Target, nicotinic acid phosphoribosyltransferase from Erysipelotrichaceae (possibly a single domain): MIIISCPIKQDFVIETVEAIDTFQYKYEGKNGINLSFSVNTEDIEDAIKVAKAAIKSTEVGAVLYFQVKAA

Starting antibody Fv: VH: EVQLVQSGAEVKKPGASVKVSCKASGYNILFHVSHWVRQAPGQGLEWIGGIIPLLEKPKYRQKFQGRVTMTADTSTSTVYMELSSLRSEDTAVYYCARLKLFRHRGGAVYAFDVWGQGTLVTVSS VL: DVQVTQSPSSLSASVGDRVTITCRSSQSLVDSKGNNYLSWYLHKPGKAPQLLIYEASNRYSGVPDRFSGSGSGTDFTLTISSLQPEDFATYYCMQLYSTPFTFGQGTKVEIK

Co-folded model of the target and the binder:
Amino acid sequence: MIIISCPIKQDFVIETVEAIDTFQYKYEGKNGINLSFSVNTEDIEDAIKVAKAAIKSTEVGAVLYFQVKAA
Amino acid sequence: EVQLVQSGAEVKKPGASVKVSCKASGYNILFHVSHWVRQAPGQGLEWIGGIIPLLEKPKYRQKFQGRVTMTADTSTSTVYMELSSLRSEDTAVYYCARLKLFRHRGGAVYAFDVWGQGTLVTVSS
Amino acid sequence: DVQVTQSPSSLSASVGDRVTITCRSSQSLVDSKGNNYLSWYLHKPGKAPQLLIYEASNRYSGVPDRFSGSGSGTDFTLTISSLQPEDFATYYCMQLYSTPFTFGQGTKVEIK
Repeated sequence: MIIISCPIKQDFVIETVEAIDTFQYKYEGKNGINLSFSVNTEDIEDAIKVAKAAIKSTEVGAVLYFQVKAA
Repeated sequence: EVQLVQSGAEVKKPGASVKVSCKASGYNILFHVSHWVRQAPGQGLEWIGGIIPLLEKPKYRQKFQGRVTMTADTSTSTVYMELSSLRSEDTAVYYCARLKLFRHRGGAVYAFDVWGQGTLVTVSS
Repeated sequence: DVQVTQSPSSLSASVGDRVTITCRSSQSLVDSKGNNYLSWYLHKPGKAPQLLIYEASNRYSGVPDRFSGSGSGTDFTLTISSLQPEDFATYYCMQLYSTPFTFGQGTKVEIK
């Protein structure tokens, strides 16, 4: 499980993360600004790096304030 | 158009090394896993390993562990496979392939959707 | 390691024939959500392999509908409903359930 804290553009973040091919991310729900995702790897730090890079590689994500952490 | 273009054929002597390149176009290699597969003459397909370019993190089939090195250069959109201590049984056509995650409701499954044209490596004395 | 075994190893057929190739896995390839980690590839000498079927039964984009896949768990089938001249090739099943990823030994489809 990873958590992405993002106060705006949450649907965009969900769509971007679920489109990643490196690992299989699945949106599991939110609590406020915290979006929860399951991932098919036990290497949570790798999952964090990939999700962060995928968001930042987009035009919208490049200017977002967000944090990706282990659940 | 998604394409993988590999370096040309190589002839090597036993004990040497070979480095095969695979240049991707039409997609960002950072976000896909790149794999290598070979076919020796008269044999079937054999998986060698793969690499996650963003993480520079390879995974190798055990029989190749210690002889294979996979790397990526994201600035040139190229992945590499180097095989050392070559033997005659390493003679094969080497393919790179992209791992694609195919999504549907309830899950996703991987397959190799795009392959390079192949690189013949001949190991002979 | 997961082994996959194809049958037959080779066959001879004529244009228009129905062709059936089977793939058997040494262990189940289905996950807890019902996804089957089995794909089928076509390979011609001097060419790159081509994806035909993913997740046991889904045709890849651009693959003719004469190709179909079926099966679940350990037993899988590729069917060519009416063989065409361009279908003479070697066919491979591949499991992607766990590493090392493994291919069947191949089935060579030859003109009769």

The modelled site comprised the target loop around Asp21 and Thr22 and a neighbouring helical surface from Asp46 to Ser57. Antibody residues are marked heavy or light, all others belong to the target, and numbering is sequential along each chain. All structures and effects were computed by structure prediction, and none was measured.

## Candidate 1: heavy A108S

Heavy Ala108, in CDR-H3, rested against target Gln24. Relative to the starting design, serine made the predicted interaction neither stronger nor weaker. It hydrogen-bonded to Gln24, and heavy Leu101 gained a backbone hydrogen bond to Asp21, but these bonds may only have repaid the cost of displacing water. The starting design remained the current lead.

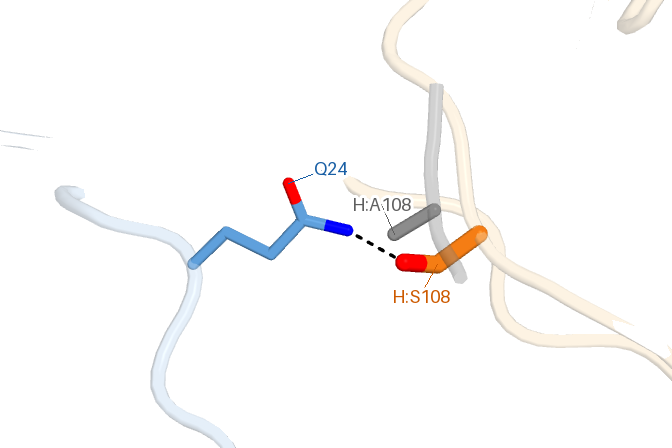
Heavy A108S beside Gln24, with the old side chain in gray, the new in orange and the target in blue. Each close-up shows one of several predicted models, with close polar atoms joined by dashes; the discussion ignores those that don't recur across predictions.

## Candidate 2: heavy I52E

Heavy Ile52, in CDR-H2, packed against target Thr22 and Phe23. The glutamate variant's predicted affinity sank below that of the current lead. Glutamate only grazed both residues, suggesting that a charged group was a poor substitute for hydrophobic packing here.

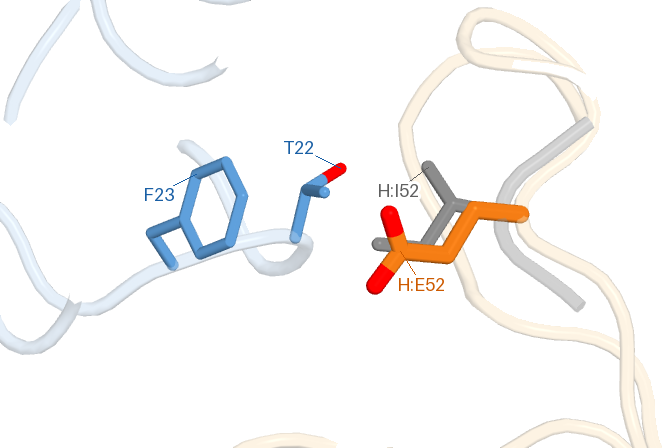
Heavy I52E with target Thr22 and Phe23.

## Candidate 3: heavy L30N

Heavy Leu30, in CDR-H1, made marginal contact with target Thr22. With asparagine, the antibody was predicted to bind better, and it became the current lead. Heavy Asn30 and heavy His32 gained backbone hydrogen bonds to Thr22, heavy Phe31 bonded backbone to backbone with Asp21, and heavy Val33 packed against Thr22. Asparagine probably helped CDR-H1 settle along the target loop.

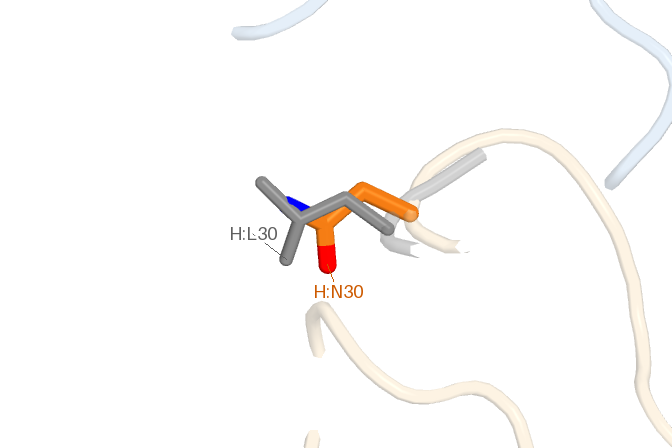
Heavy L30N, with no target residue near enough to be drawn.

## Candidate 4: heavy G107N

Heavy Gly107, in CDR-H3, just reached target Gln24. Asparagine left the modelled interaction about as strong as in the current lead and was not retained. It found no stable partner on the target, consistent with a peripheral position.

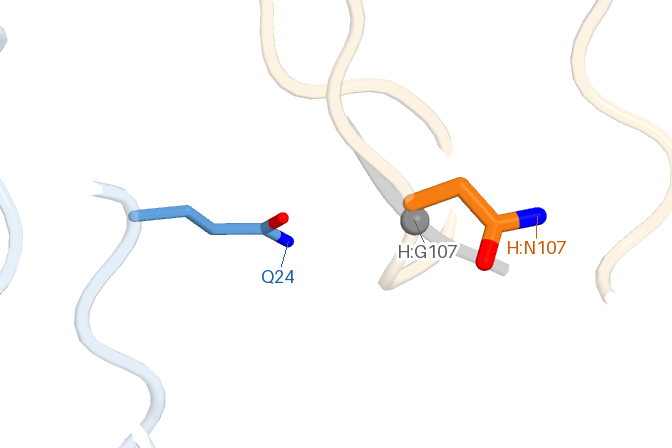
Heavy G107N with target Gln24.

## Candidate 5: heavy F31M

Heavy Phe31 lay against Ala53, Ala54 and Ser57 of the target helix, while its backbone bonded to Asp21 and Thr22. Computed affinity with methionine fell below that of the current lead. Methionine kept those bonds and both alanine contacts but lost Ser57, and heavy Asn30 lost its bond to Thr22. These modest changes did not establish a cause.

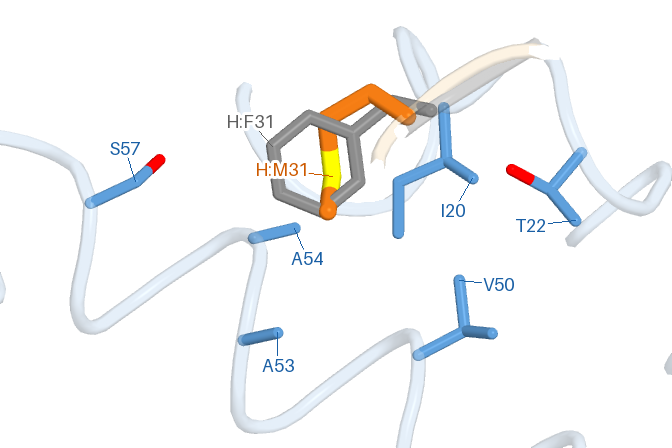
Heavy F31M with target Ile20, Thr22, Val50, Ala53, Ala54 and Ser57.

## Candidate 6: heavy F31N

Heavy Phe31, bridging the target loop and helix, was next replaced by asparagine. This variant was predicted to bind about as well as the current lead, which stayed unchanged. The backbone bonds survived, although this position's helix packing disappeared and heavy Leu55 left Phe23. A new hydrogen bond from heavy Asn28 to Ser57, and the separation of light Lys33 from target Lys26, may have compensated.

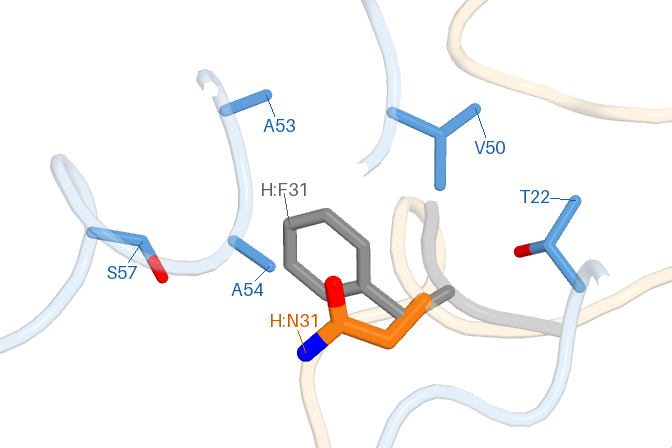
Heavy F31N with target Thr22, Val50, Ala53, Ala54 and Ser57.

## Candidate 7: heavy K57P

Heavy Lys57, in CDR-H2, formed salt bridges with target Asp43 and Asp46. Relative to the current lead, proline made the predicted interaction far weaker. The complex could not be modelled reliably, so no new contacts could be assigned. Proline removed the positive charge and may also have distorted the loop.

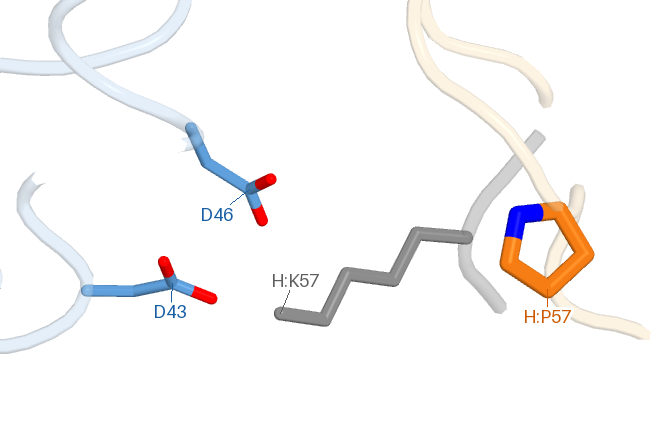
Heavy K57P with target Asp43 and Asp46.

## Candidate 8: heavy L55G

Heavy Leu55, in CDR-H2, sat against target Phe23, Asp46, Lys49 and Val50. The glycine variant's expected affinity dropped far below that of the current lead. Only a faint contact with Asp46 remained, the antibody shifted, and heavy Lys57 lost both salt bridges. The leucine probably anchored this loop and positioned its charged neighbour.

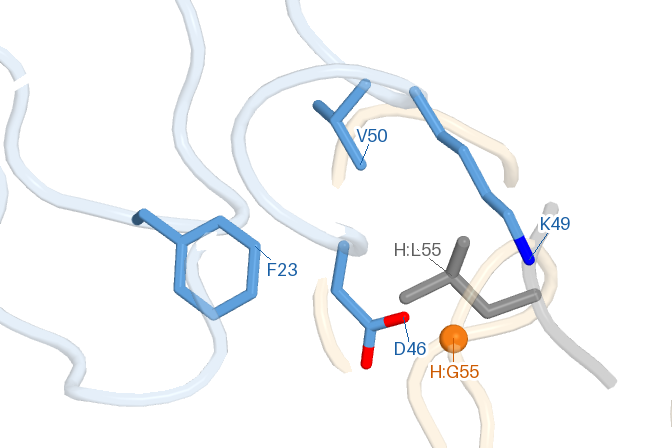
Heavy L55G with target Phe23, Asp46, Lys49 and Val50.

## Candidate 9: heavy K57E

This mutation reversed the charge of heavy Lys57, the partner of target Asp43 and Asp46. The variant was predicted to bind worse than the current lead. Glutamate lay near both aspartates, and heavy Leu55 lost contact with Phe23. Repulsion likely outweighed a new hydrogen bond from heavy Tyr110 to the Asp21 backbone.

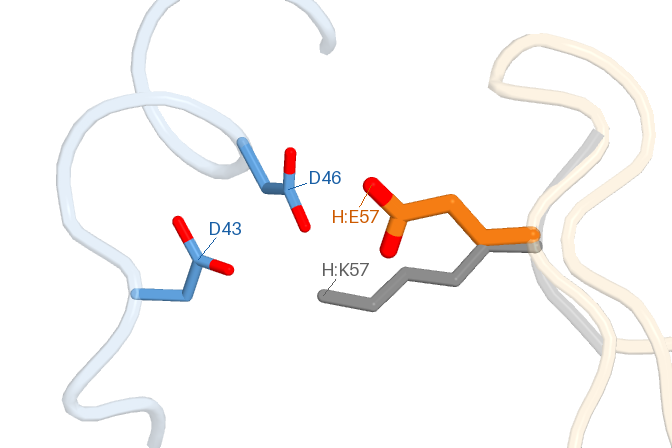
Heavy K57E with target Asp43 and Asp46.

## Candidate 10: heavy R103L

In the current lead, heavy Arg103 of CDR-H3 packed against target Glu18 and hydrogen-bonded to the backbones of Glu18 and Tyr25. Leucine weakened the computed interaction. It merely brushed Gln24, presumably because a hydrocarbon side chain could offer no hydrogen bond to the exposed target backbone.

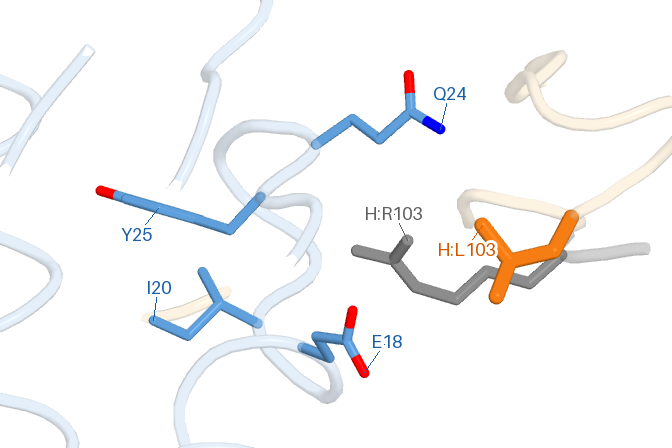
Heavy R103L with target Glu18, Ile20, Gln24 and Tyr25.

## Candidate 11: heavy R103K

Heavy Arg103, with its bonds to Glu18 and Tyr25, was then changed to lysine. Predicted affinity stayed about level with the current lead, and arginine was kept. Lysine preserved only the bond to the Glu18 backbone, suggesting that a long, cationic donor reaching this residue was sufficient.

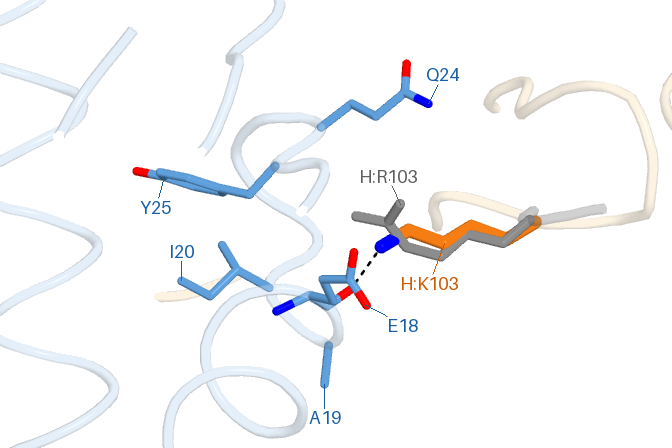
Heavy R103K with target Glu18, Ala19, Ile20, Gln24 and Tyr25.

## Candidate 12: heavy H32R

Heavy His32, in CDR-H1, packed against and hydrogen-bonded to target Asp21, and made a backbone bond to Thr22. The arginine variant was modelled as binding worse than the current lead. It formed a salt bridge with Asp21, but heavy residues 30 to 32 each lost backbone hydrogen bonds to the target loop. The longer side chain apparently gained its charge pair at the expense of a close fit.

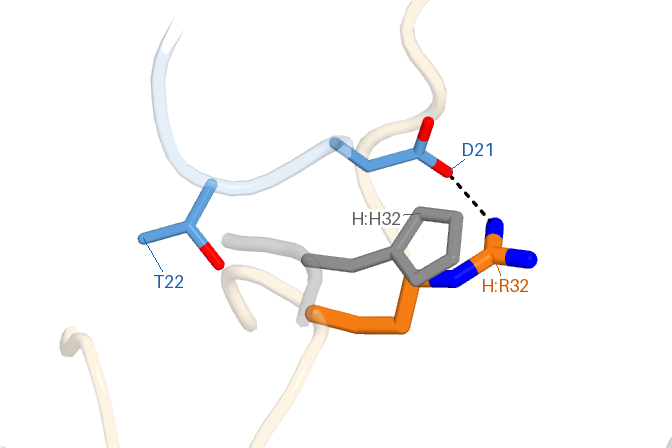
Heavy H32R with target Asp21 and Thr22.

## Candidate 13: heavy V33T

Heavy Val33, in CDR-H1, leaned on target Thr22. Threonine strengthened the predicted interaction, making heavy L30N/V33T the current lead. It touched Thr22 only lightly, while heavy Tyr110 gained a hydrogen bond to the Asp21 backbone and heavy Leu55 left Phe23. The benefit may have been indirect, as the contacts did not clearly explain it.

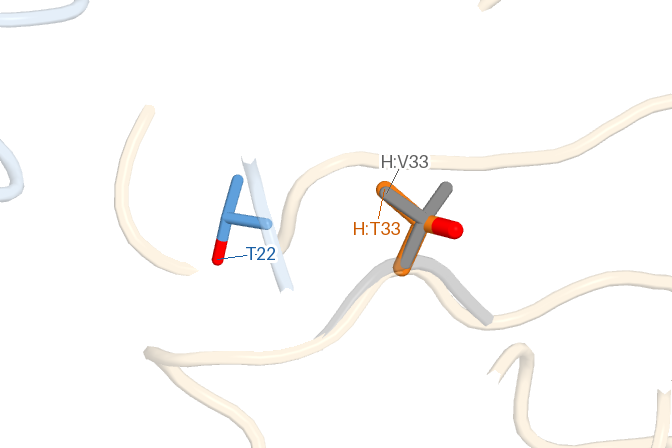
Heavy V33T with target Thr22.

## Candidate 14: heavy I52E

Heavy Ile52 still packed against target Thr22 and Phe23 when glutamate was tried in this background. Modelled affinity fell below that of the current lead. Glutamate now contacted and hydrogen-bonded to Thr22 but lost Phe23, and heavy Arg103 lost a contact with Ala19. One hydrogen bond probably could not pay for partly burying a charge.

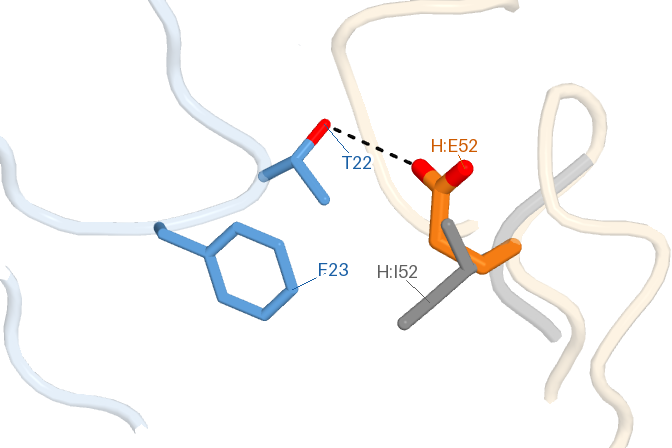
Heavy I52E with target Thr22 and Phe23.

## Candidate 15: heavy L54N

Heavy Leu54, in CDR-H2, contacted Val50 and Ala53 on the target helix. The asparagine variant was predicted to bind better and became the current lead. Heavy Asn54 retained only Ala53. Heavy Phe31 exchanged Ala53 and Ser57 for Thr16, heavy Asn28 hydrogen-bonded to Ser57, and heavy Asn30 traded its Thr22 bond for packing against Ser57. The smaller, polar residue may have allowed CDR-H1 to reseat.

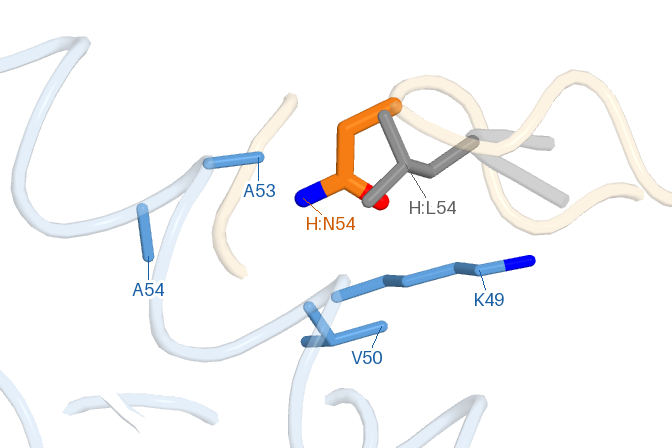
Heavy L54N with target Lys49, Val50, Ala53 and Ala54.

## Candidate 16: heavy R103K

Heavy Arg103 now bonded to the backbones of target Glu18 and Ile20 and formed a salt bridge with Asp21. Relative to the current lead, lysine made the computed interaction neither stronger nor weaker, and it was not adopted. Again only the Glu18 bond remained, suggesting that the other contacts added little.

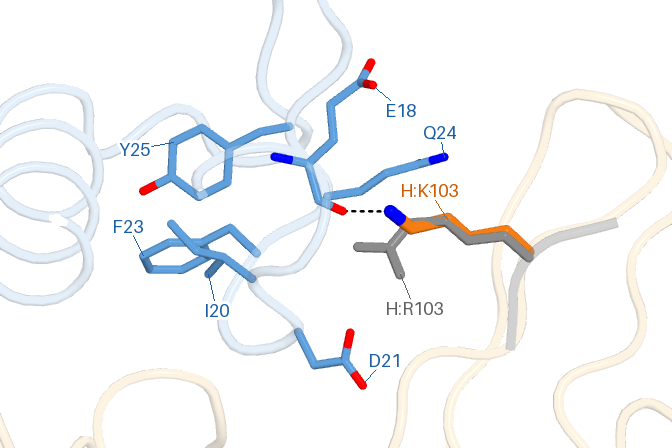
Heavy R103K with target Glu18, Ile20, Asp21, Phe23, Gln24 and Tyr25.

## The resulting interface

The best design, heavy L30N/V33T/L54N, had a confidently modelled interface and was predicted to bind far better than the starting antibody.

Final sequence: VH: EVQLVQSGAEVKKPGASVKVSCKASGYNINFHTSHWVRQAPGQGLEWIGGIIPNLEKPKYRQKFQGRVTMTADTSTSTVYMELSSLRSEDTAVYYCARLKLFRHRGGAVYAFDVWGQGTLVTVSS VL: DVQVTQSPSSLSASVGDRVTITCRSSQSLVDSKGNNYLSWYLHKPGKAPQLLIYEASNRYSGVPDRFSGSGSGTDFTLTISSLQPEDFATYYCMQLYSTPFTFGQGTKVEIK

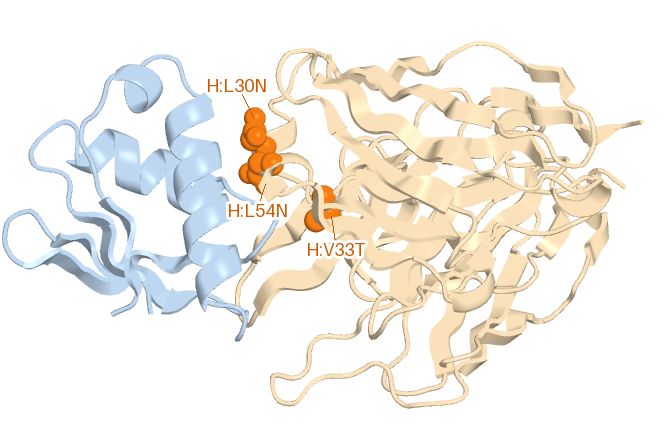
The final complex, with the target in pale blue, the antibody in pale orange and the mutated side chains as orange spheres.

The predictions favored an interface carried by the heavy chain, with the backbone of heavy residues 31 and 32 bonded to target Asp21 and Thr22. Around this core they preferred small polar residues: asparagine at heavy 30 and 54, and threonine at heavy 33. They also favored aliphatic side chains at heavy 52 and 55, lysine at heavy 57 facing Asp46, and arginine or lysine at heavy 103 reaching the Glu18 backbone. Heavy 31 accepted phenylalanine or asparagine, and the mutations tried at heavy 107 and 108 made little difference. The changes to avoid, by prediction, were methionine at heavy 31, arginine in place of heavy His32, glutamate at heavy 52 or 57, leucine at heavy 103 and, above all, glycine at heavy 55 or proline at heavy 57.